Interviewer: The target is Replication-relaxation, from Paenibacillus larvae.

Target sequence: MIDRFGHICSTQLCRLLRNEMSYVTVYAALKRLRYLGLIEGQKIGSKLLLCIKPKGTKFMGSNLSPFTKAKIYDLNHLLLMNDCLLALKHAEDQRGKEFRFITERELRSRYIENFLTRAERKIPGNLKSIPERIPDFVVQDEFGDIAYEIELTQKSSKRYIKKLERYKGQCINGDYRLVRYICSTDRILDVVKVAASKASFPKEMLQFGTVKAVLQHGKN

Starting binder: MSDKEMKKELEKAYKEYKKIHDKLVKKGRKASPEERQKYIKQLEKLAEKTKNILFKFEKAGLSDSDEFQLLFVLLNLMRINIKRLR

Designer: All structures and outcomes here are computed predictions, untested by experiment.

Interviewer: If the binder's serine 63 went to alanine and lysine 83 to arginine, would binding suffer?

Designer: Yes, it is predicted to suffer. Ser63, in a loop, hydrogen-bonds to the target's Lys168, while Lys83, on helix 3, rests against the target's Phe143. Arginine keeps the charge, but alanine lacks the hydroxyl, a plausible cost. The variant has no reliable pose, and the starting design stays the reference.

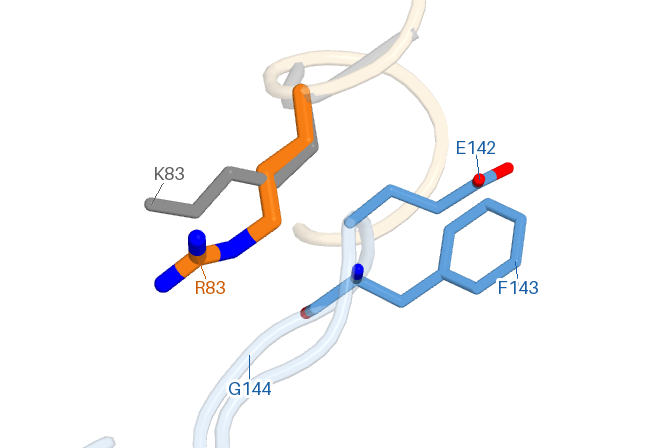
Lysine 83 to arginine near Glu142, Phe143 and Gly144, with old side chains gray, new ones orange and target residues blue. Only one of the repeated predictions is pictured each time, with dashes for its possible hydrogen bonds; only those that persist from model to model count as bonds in the text.

Interviewer: Do glutamate 58 to arginine, phenylalanine 68 to arginine and leucine 75 to phenylalanine improve the fit?

Designer: No, predicted binding worsens greatly, with no dependable pose. Glu58, on helix 2, forms a salt bridge with the target's Lys168, which arginine might repel. Phe68 and Leu75, on helix 3, graze the target's Ile172, where added charge or bulk may fit poorly.

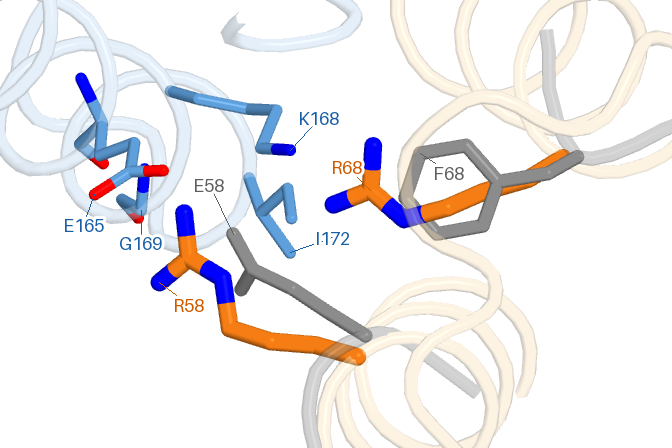
Glutamate 58 and phenylalanine 68 to arginine, overlaid on the earlier pose, near the target's Lys168 and Ile172.

Interviewer: Rate leucine 54 to phenylalanine, asparagine 76 to threonine and arginine 84 to asparagine.

Designer: Very harmful, the prediction says. In the reference, Leu54 on helix 2 meets the target's Ile172, while Asn76 and Arg84 on helix 3 meet its Met205 and Phe143. A larger ring, a branched side chain or a shorter reach could each disturb that packing, but the pose is too uncertain to tell.

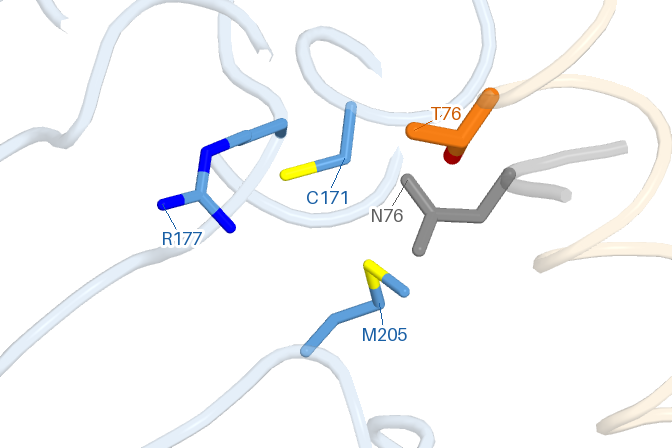
Asparagine 76 to threonine near the target's Cys171, Arg177 and Met205.

Interviewer: After glutamine 69 to methionine and arginine 84 to lysine, does the binder attach better?

Designer: No, it is expected to attach far less well, and cannot be placed confidently. Gln69, on helix 3, lies against the target's Pro202. Methionine is similar in size and lysine keeps Arg84's charge, so the contacts don't explain such a drop.

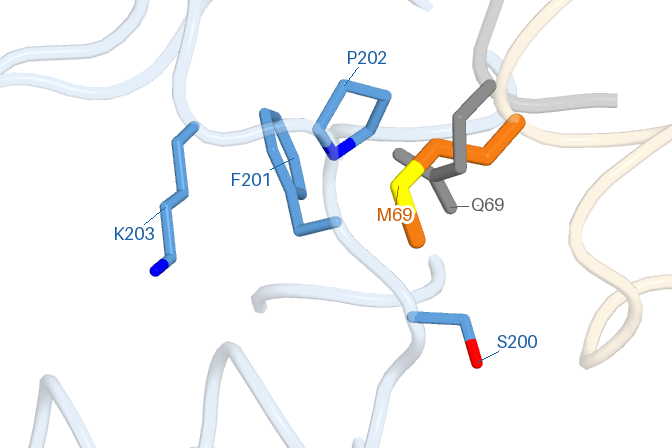
Glutamine 69 to methionine near the target's Ser200 and Pro202.

Interviewer: What's the verdict on lysine 83 to methionine and arginine 84 to glycine?

Designer: Unfavorable: much weaker predicted binding, and no clear pose. Both original side chains lean on the target's Phe143. The mutations remove their positive charges, and glycine also gives up side-chain packing and may fray the helix end.

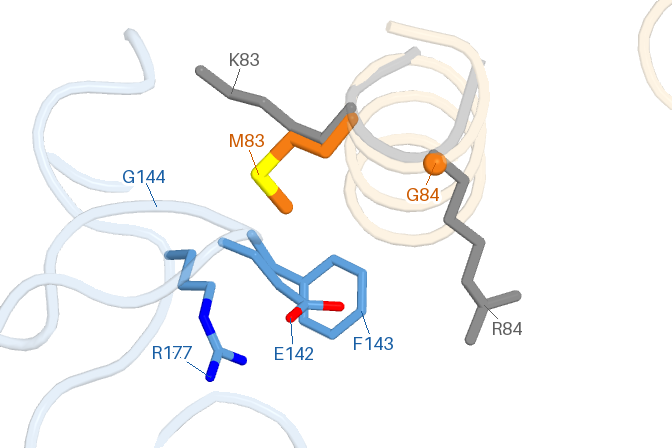
Lysine 83 to methionine and arginine 84 to glycine, overlaid on the earlier pose, near the target's Glu142 and Phe143.

Interviewer: Is the variant with phenylalanine 55 to tryptophan, glutamate 58 to leucine and lysine 83 to arginine worse than the reference?

Designer: No, it's predicted to bind better, and becomes the reference. On helix 2, Trp55 keeps phenylalanine's packing on the target's Gly169, Ile172 and Asn173, and adds a hydrogen bond to Asn173. Arg83 hydrogen-bonds to the target's Phe143 backbone and extends its packing to Gly144. Leu58 gives up the salt bridge and only brushes Ile172, and the binder's Lys51 leaves Asn173. The new bonds may outweigh those losses, though no mutation can take sole credit.

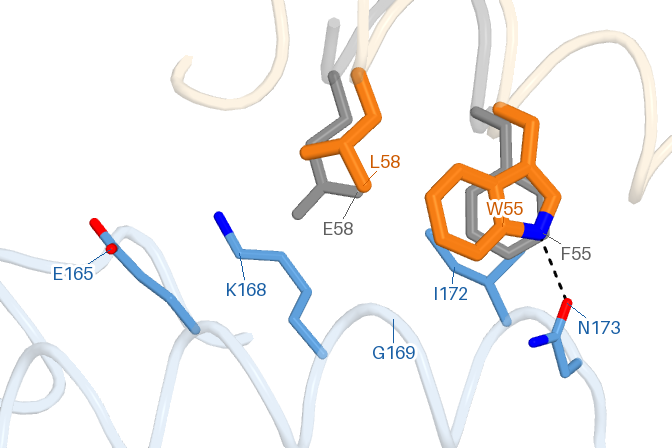
Phenylalanine 55 to tryptophan and glutamate 58 to leucine near the target's Lys168, Ile172 and Asn173.

Interviewer: With leucine 54 to alanine, arginine 79 to glutamine and arginine 83 to alanine, would binding suffer?

Designer: Yes, severely in the prediction, leaving no trustworthy pose. Arg79, on helix 3, hydrogen-bonds to the backbone of the target's Cys171 and Ile172, which the shorter glutamine may not reach. The alanines strip away the side chains that meet its Ile172 and Phe143.

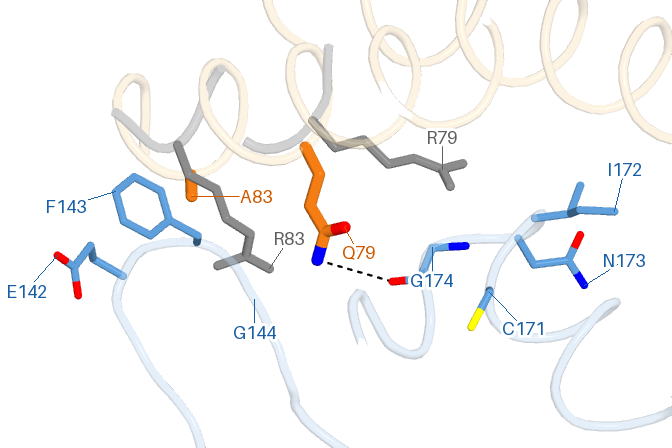
Arginine 79 to glutamine and arginine 83 to alanine near the target's Phe143, Cys171 and Ile172.

Interviewer: Do isoleucine 20 to glutamate and aspartate 64 to serine improve the fit?

Designer: Yes, predicted binding improves greatly, making this the reference. Position 20, on helix 1, has no steady target contact before or after, and loop position 64 just skims the target's Ser200 either way. Their own contacts don't explain the gain, but the binder seems to settle differently. Its Phe68 now packs on Ile172, Val73 on Pro202, and Asn76 hydrogen-bonds to the target's Arg177 backbone. Meanwhile Trp55 lets go of Asn173, and Arg79 of the target's Gly174.

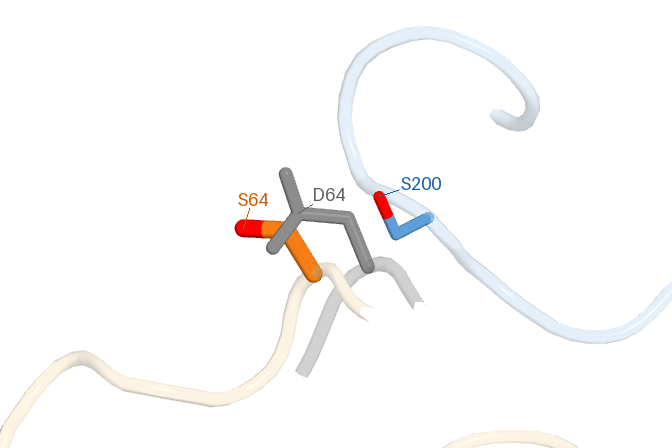
Aspartate 64 to serine near the target's Ser200.

Interviewer: Rate serine 63 to alanine, phenylalanine 72 to leucine and arginine 84 to leucine.

Designer: Most likely very harmful, with no firm pose predicted. Phe72, on helix 3, nestles among the target's Lys168, Cys171, Ile172, Pro202 and Met205, a space leucine may underfill. The Ser63 hydroxyl and Arg84 charge also go.

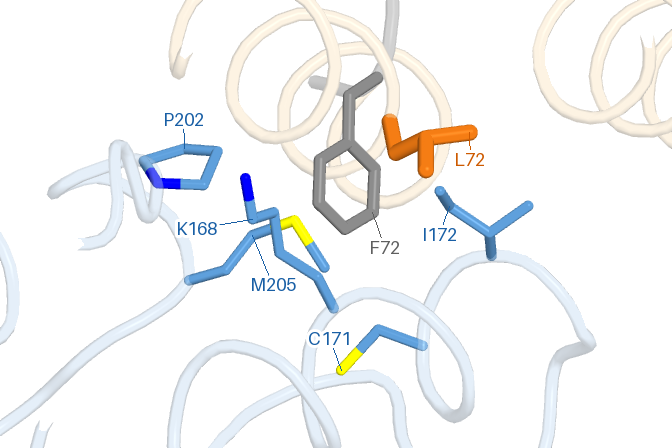
Phenylalanine 72 to leucine, overlaid on the earlier pose, near the target's Cys171, Ile172 and Met205.

Interviewer: With only phenylalanine 72 to leucine and arginine 84 to leucine, does it attach better?

Designer: No, it is modelled to attach far less well than the reference, again without a settled pose. So this pair does damage even with Ser63 intact. The cause could be the lost ring, poorer packing against the target's Phe143, or both.

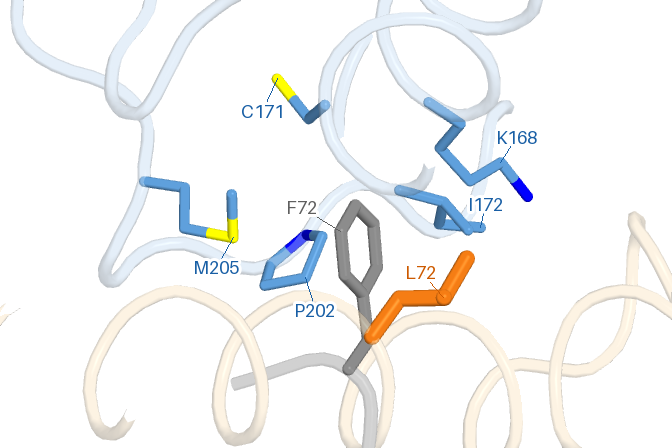
Phenylalanine 72 to leucine, overlaid on the earlier pose, near the target's Lys168, Pro202 and Met205.

Interviewer: What's the verdict on tryptophan 55 to leucine and asparagine 76 to glutamate?

Designer: Unfavorable: weaker predicted binding. Leu55 still meets the target's Ile172 but no longer covers Gly169, whose lack of a side chain may suit a flat ring. Glu76 still packs on the target's Arg177 and Met205 but loses the backbone hydrogen bond, perhaps because a carboxylate cannot donate one as an amide can.

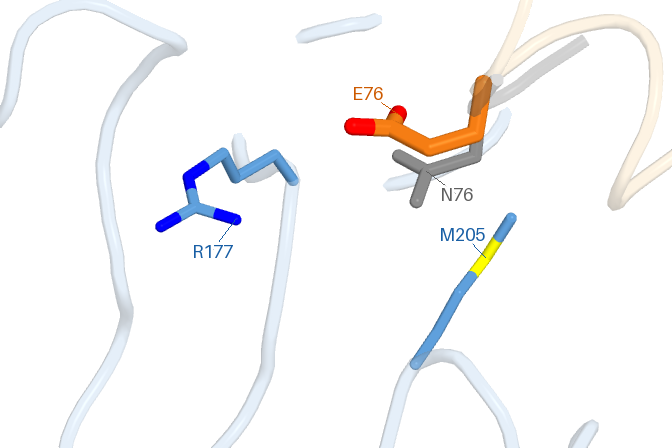
Asparagine 76 to glutamate near the target's Arg177 and Met205.

Interviewer: Is the variant with leucine 54 to isoleucine, serine 63 to asparagine and glutamine 69 to arginine worse than the reference?

Designer: Yes, far worse by prediction, and its placement is uncertain. Isoleucine changes the shape facing the target's Ile172, and asparagine may miss serine's bond to Lys168. Arginine adds bulk and charge where Gln69 now only skirts the target's Ser200 and Pro202.

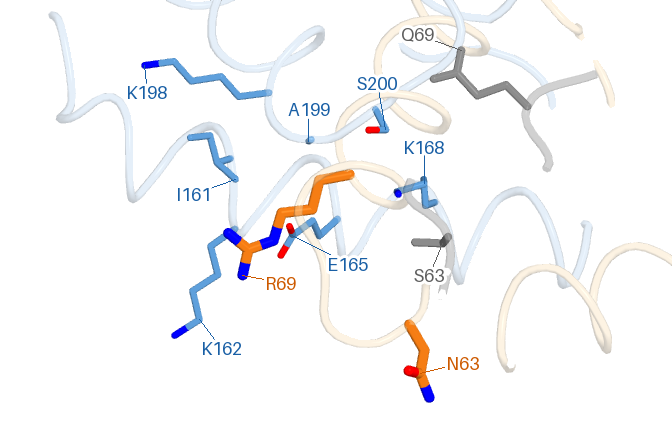
Glutamine 69 to arginine and serine 63 to asparagine, overlaid on the earlier pose, near the target's Lys168 and Ser200.

Interviewer: If serine 64 went to asparagine and leucine 75 to phenylalanine, would binding suffer?

Designer: Yes, it is expected to suffer badly, with no convincing pose. Leu75 now packs on the target's Ile172, so a ring might crowd it, as it might have in round two. Asparagine could also disturb the loop beside the target's Ser200.

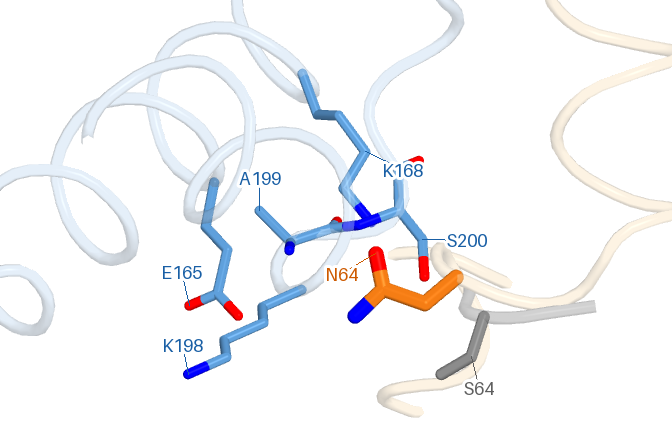
Serine 64 to asparagine, overlaid on the earlier pose, near the target's Ala199 and Ser200.

Interviewer: Do lysine 51 to aspartate, serine 64 to tyrosine and arginine 83 to tyrosine improve the fit?

Designer: No, computed binding worsens sharply and the pose is unresolved. Lys51, on helix 2, lies against the target's Ile172, which short, charged aspartate probably cannot do well. The tyrosines enlarge a small loop residue and replace the arginine bonded to the target's Phe143.

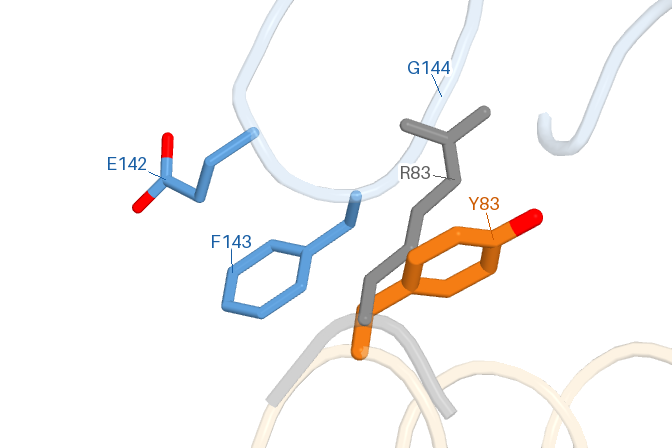
Arginine 83 to tyrosine, overlaid on the earlier pose, near the target's Glu142, Phe143 and Gly144.

Interviewer: Rate tryptophan 55 to phenylalanine and arginine 83 to lysine.

Designer: Neutral, most likely: predicted binding is about the same, so the reference stays. Phe55 covers the target's Gly169 and Ile172 and also touches Asn173. Lys83 keeps the packing on Phe143 but loses the backbone bond and Gly144. An aromatic ring and a long positive side chain may be enough here.

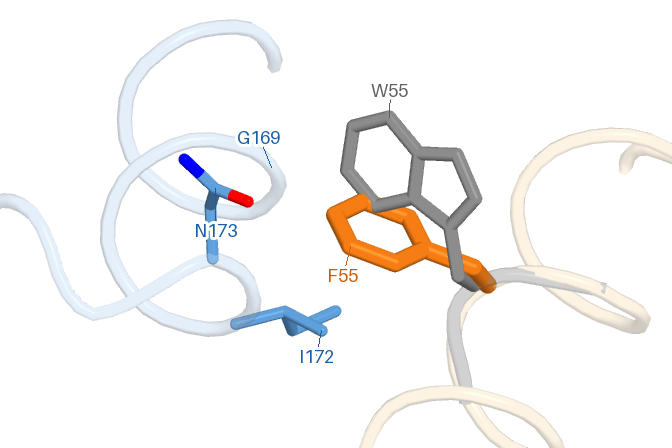
Tryptophan 55 to phenylalanine near the target's Gly169, Ile172 and Asn173.

Interviewer: After lysine 51 to methionine, leucine 75 to valine and arginine 83 to leucine, does it attach better?

Designer: No, it is predicted to attach much less well, with no secure pose. Valine may fall short of the target's Ile172 and suits helices less than leucine. The other mutations remove positive charges beside its Ile172 and Phe143.

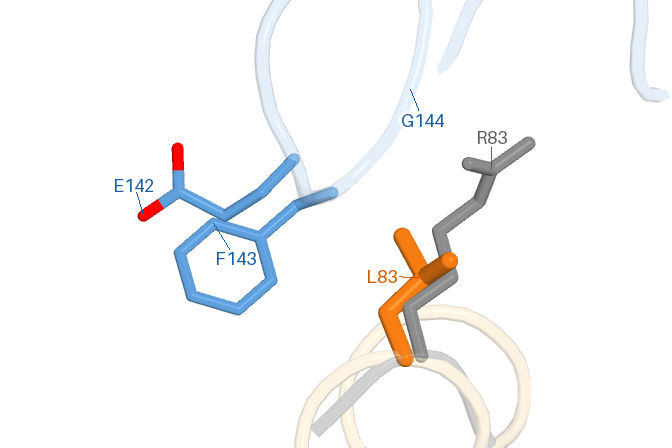
Arginine 83 to leucine, overlaid on the earlier pose, near the target's Glu142, Phe143 and Gly144.

Interviewer: What's the verdict on leucine 75 to phenylalanine, arginine 79 to tyrosine and arginine 83 to serine?

Designer: Unfavorable: far weaker predicted binding, and the pose is in doubt. Both arginines hydrogen-bond to the target's backbone, and neither rigid tyrosine nor short serine is likely to copy that. Phe75 may again crowd the target's Ile172.

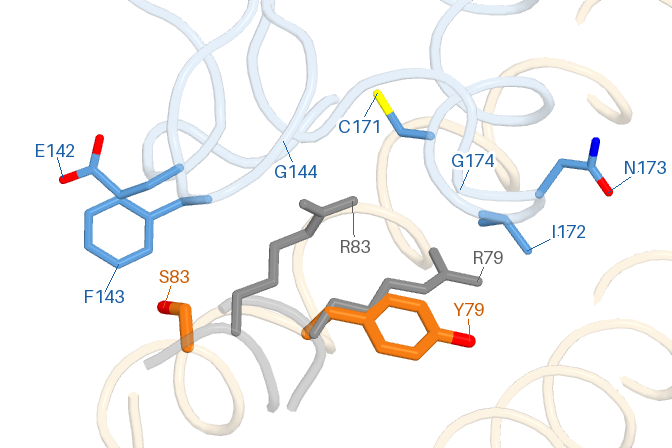
Arginine 83 to serine and arginine 79 to tyrosine, overlaid on the earlier pose, near the target's Phe143, Cys171 and Ile172.

Interviewer: Is the variant with glutamate 11 to lysine, phenylalanine 72 to tyrosine and arginine 83 to lysine worse than the reference?

Designer: Yes, it's predicted to be far worse. Position 11, on helix 1, makes no steady target contact either way. Tyr72 loses the target's Lys168 but keeps its other neighbors, and Lys83 retains only Phe143. The binder's Asn76 also leaves Arg177, although Trp55 regains Asn173. Since Lys83 is tolerated alongside Phe55, I suspect tyrosine's hydroxyl in a largely nonpolar site, but Lys11 isn't ruled out.

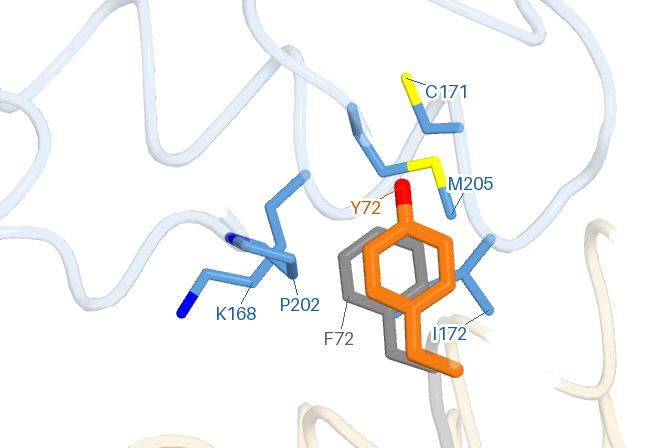
Phenylalanine 72 to tyrosine near the target's Lys168, Cys171, Ile172, Pro202 and Met205.

Interviewer: Which design is best overall?

Designer: The one from round eight, with a confident modelled interface and far better predicted binding than the start. It carries Glu20, Trp55, Leu58, Ser64 and Arg83.

Final binder: MSDKEMKKELEKAYKEYKKEHDKLVKKGRKASPEERQKYIKQLEKLAEKTKNILWKFLKAGLSSSDEFQLLFVLLNLMRINIRRLR

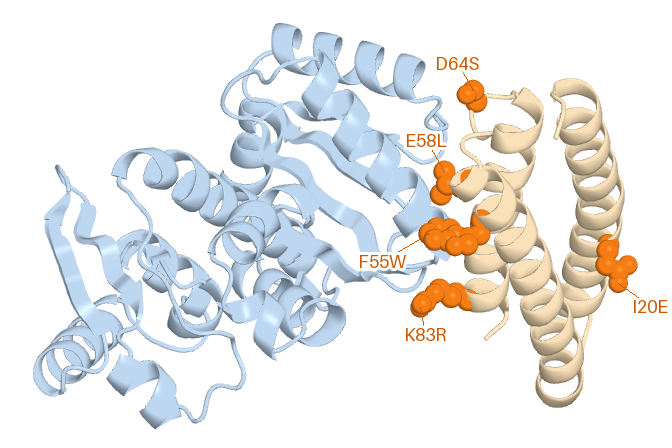
The final complex, with the target pale blue, the binder pale orange and side chains that differ from the start as orange spheres.

Interviewer: What does this target want from a binder?

Designer: The predictions favor surrounding the target's Ile172 with mostly nonpolar packing, from the binder's Leu54, Leu58, Phe68, Leu75 and the stem of Lys51. They favor an aromatic ring at 55 over the target's Gly169, and phenylalanine at 72 between its Ile172, Pro202 and Met205, with Val73 alongside.

Around that core, they favor hydrogen bonds from the binder's Ser63 to Lys168, from Asn76 to the Arg177 backbone, and from Arg79 to the Cys171 and Ile172 backbone. The target's Phe143 is met by Ile80, Arg84 and arginine or lysine at 83. Glu20 and Ser64 are favored as a pair, for unclear reasons.

They argue against resizing the leucines at 54 and 75, swapping Phe72 for leucine or tyrosine, enlarging Ser64, replacing Ser63, Asn76, Arg79 or Arg84, and removing the charge at 83. Every round combines mutations, so each warning is an inference.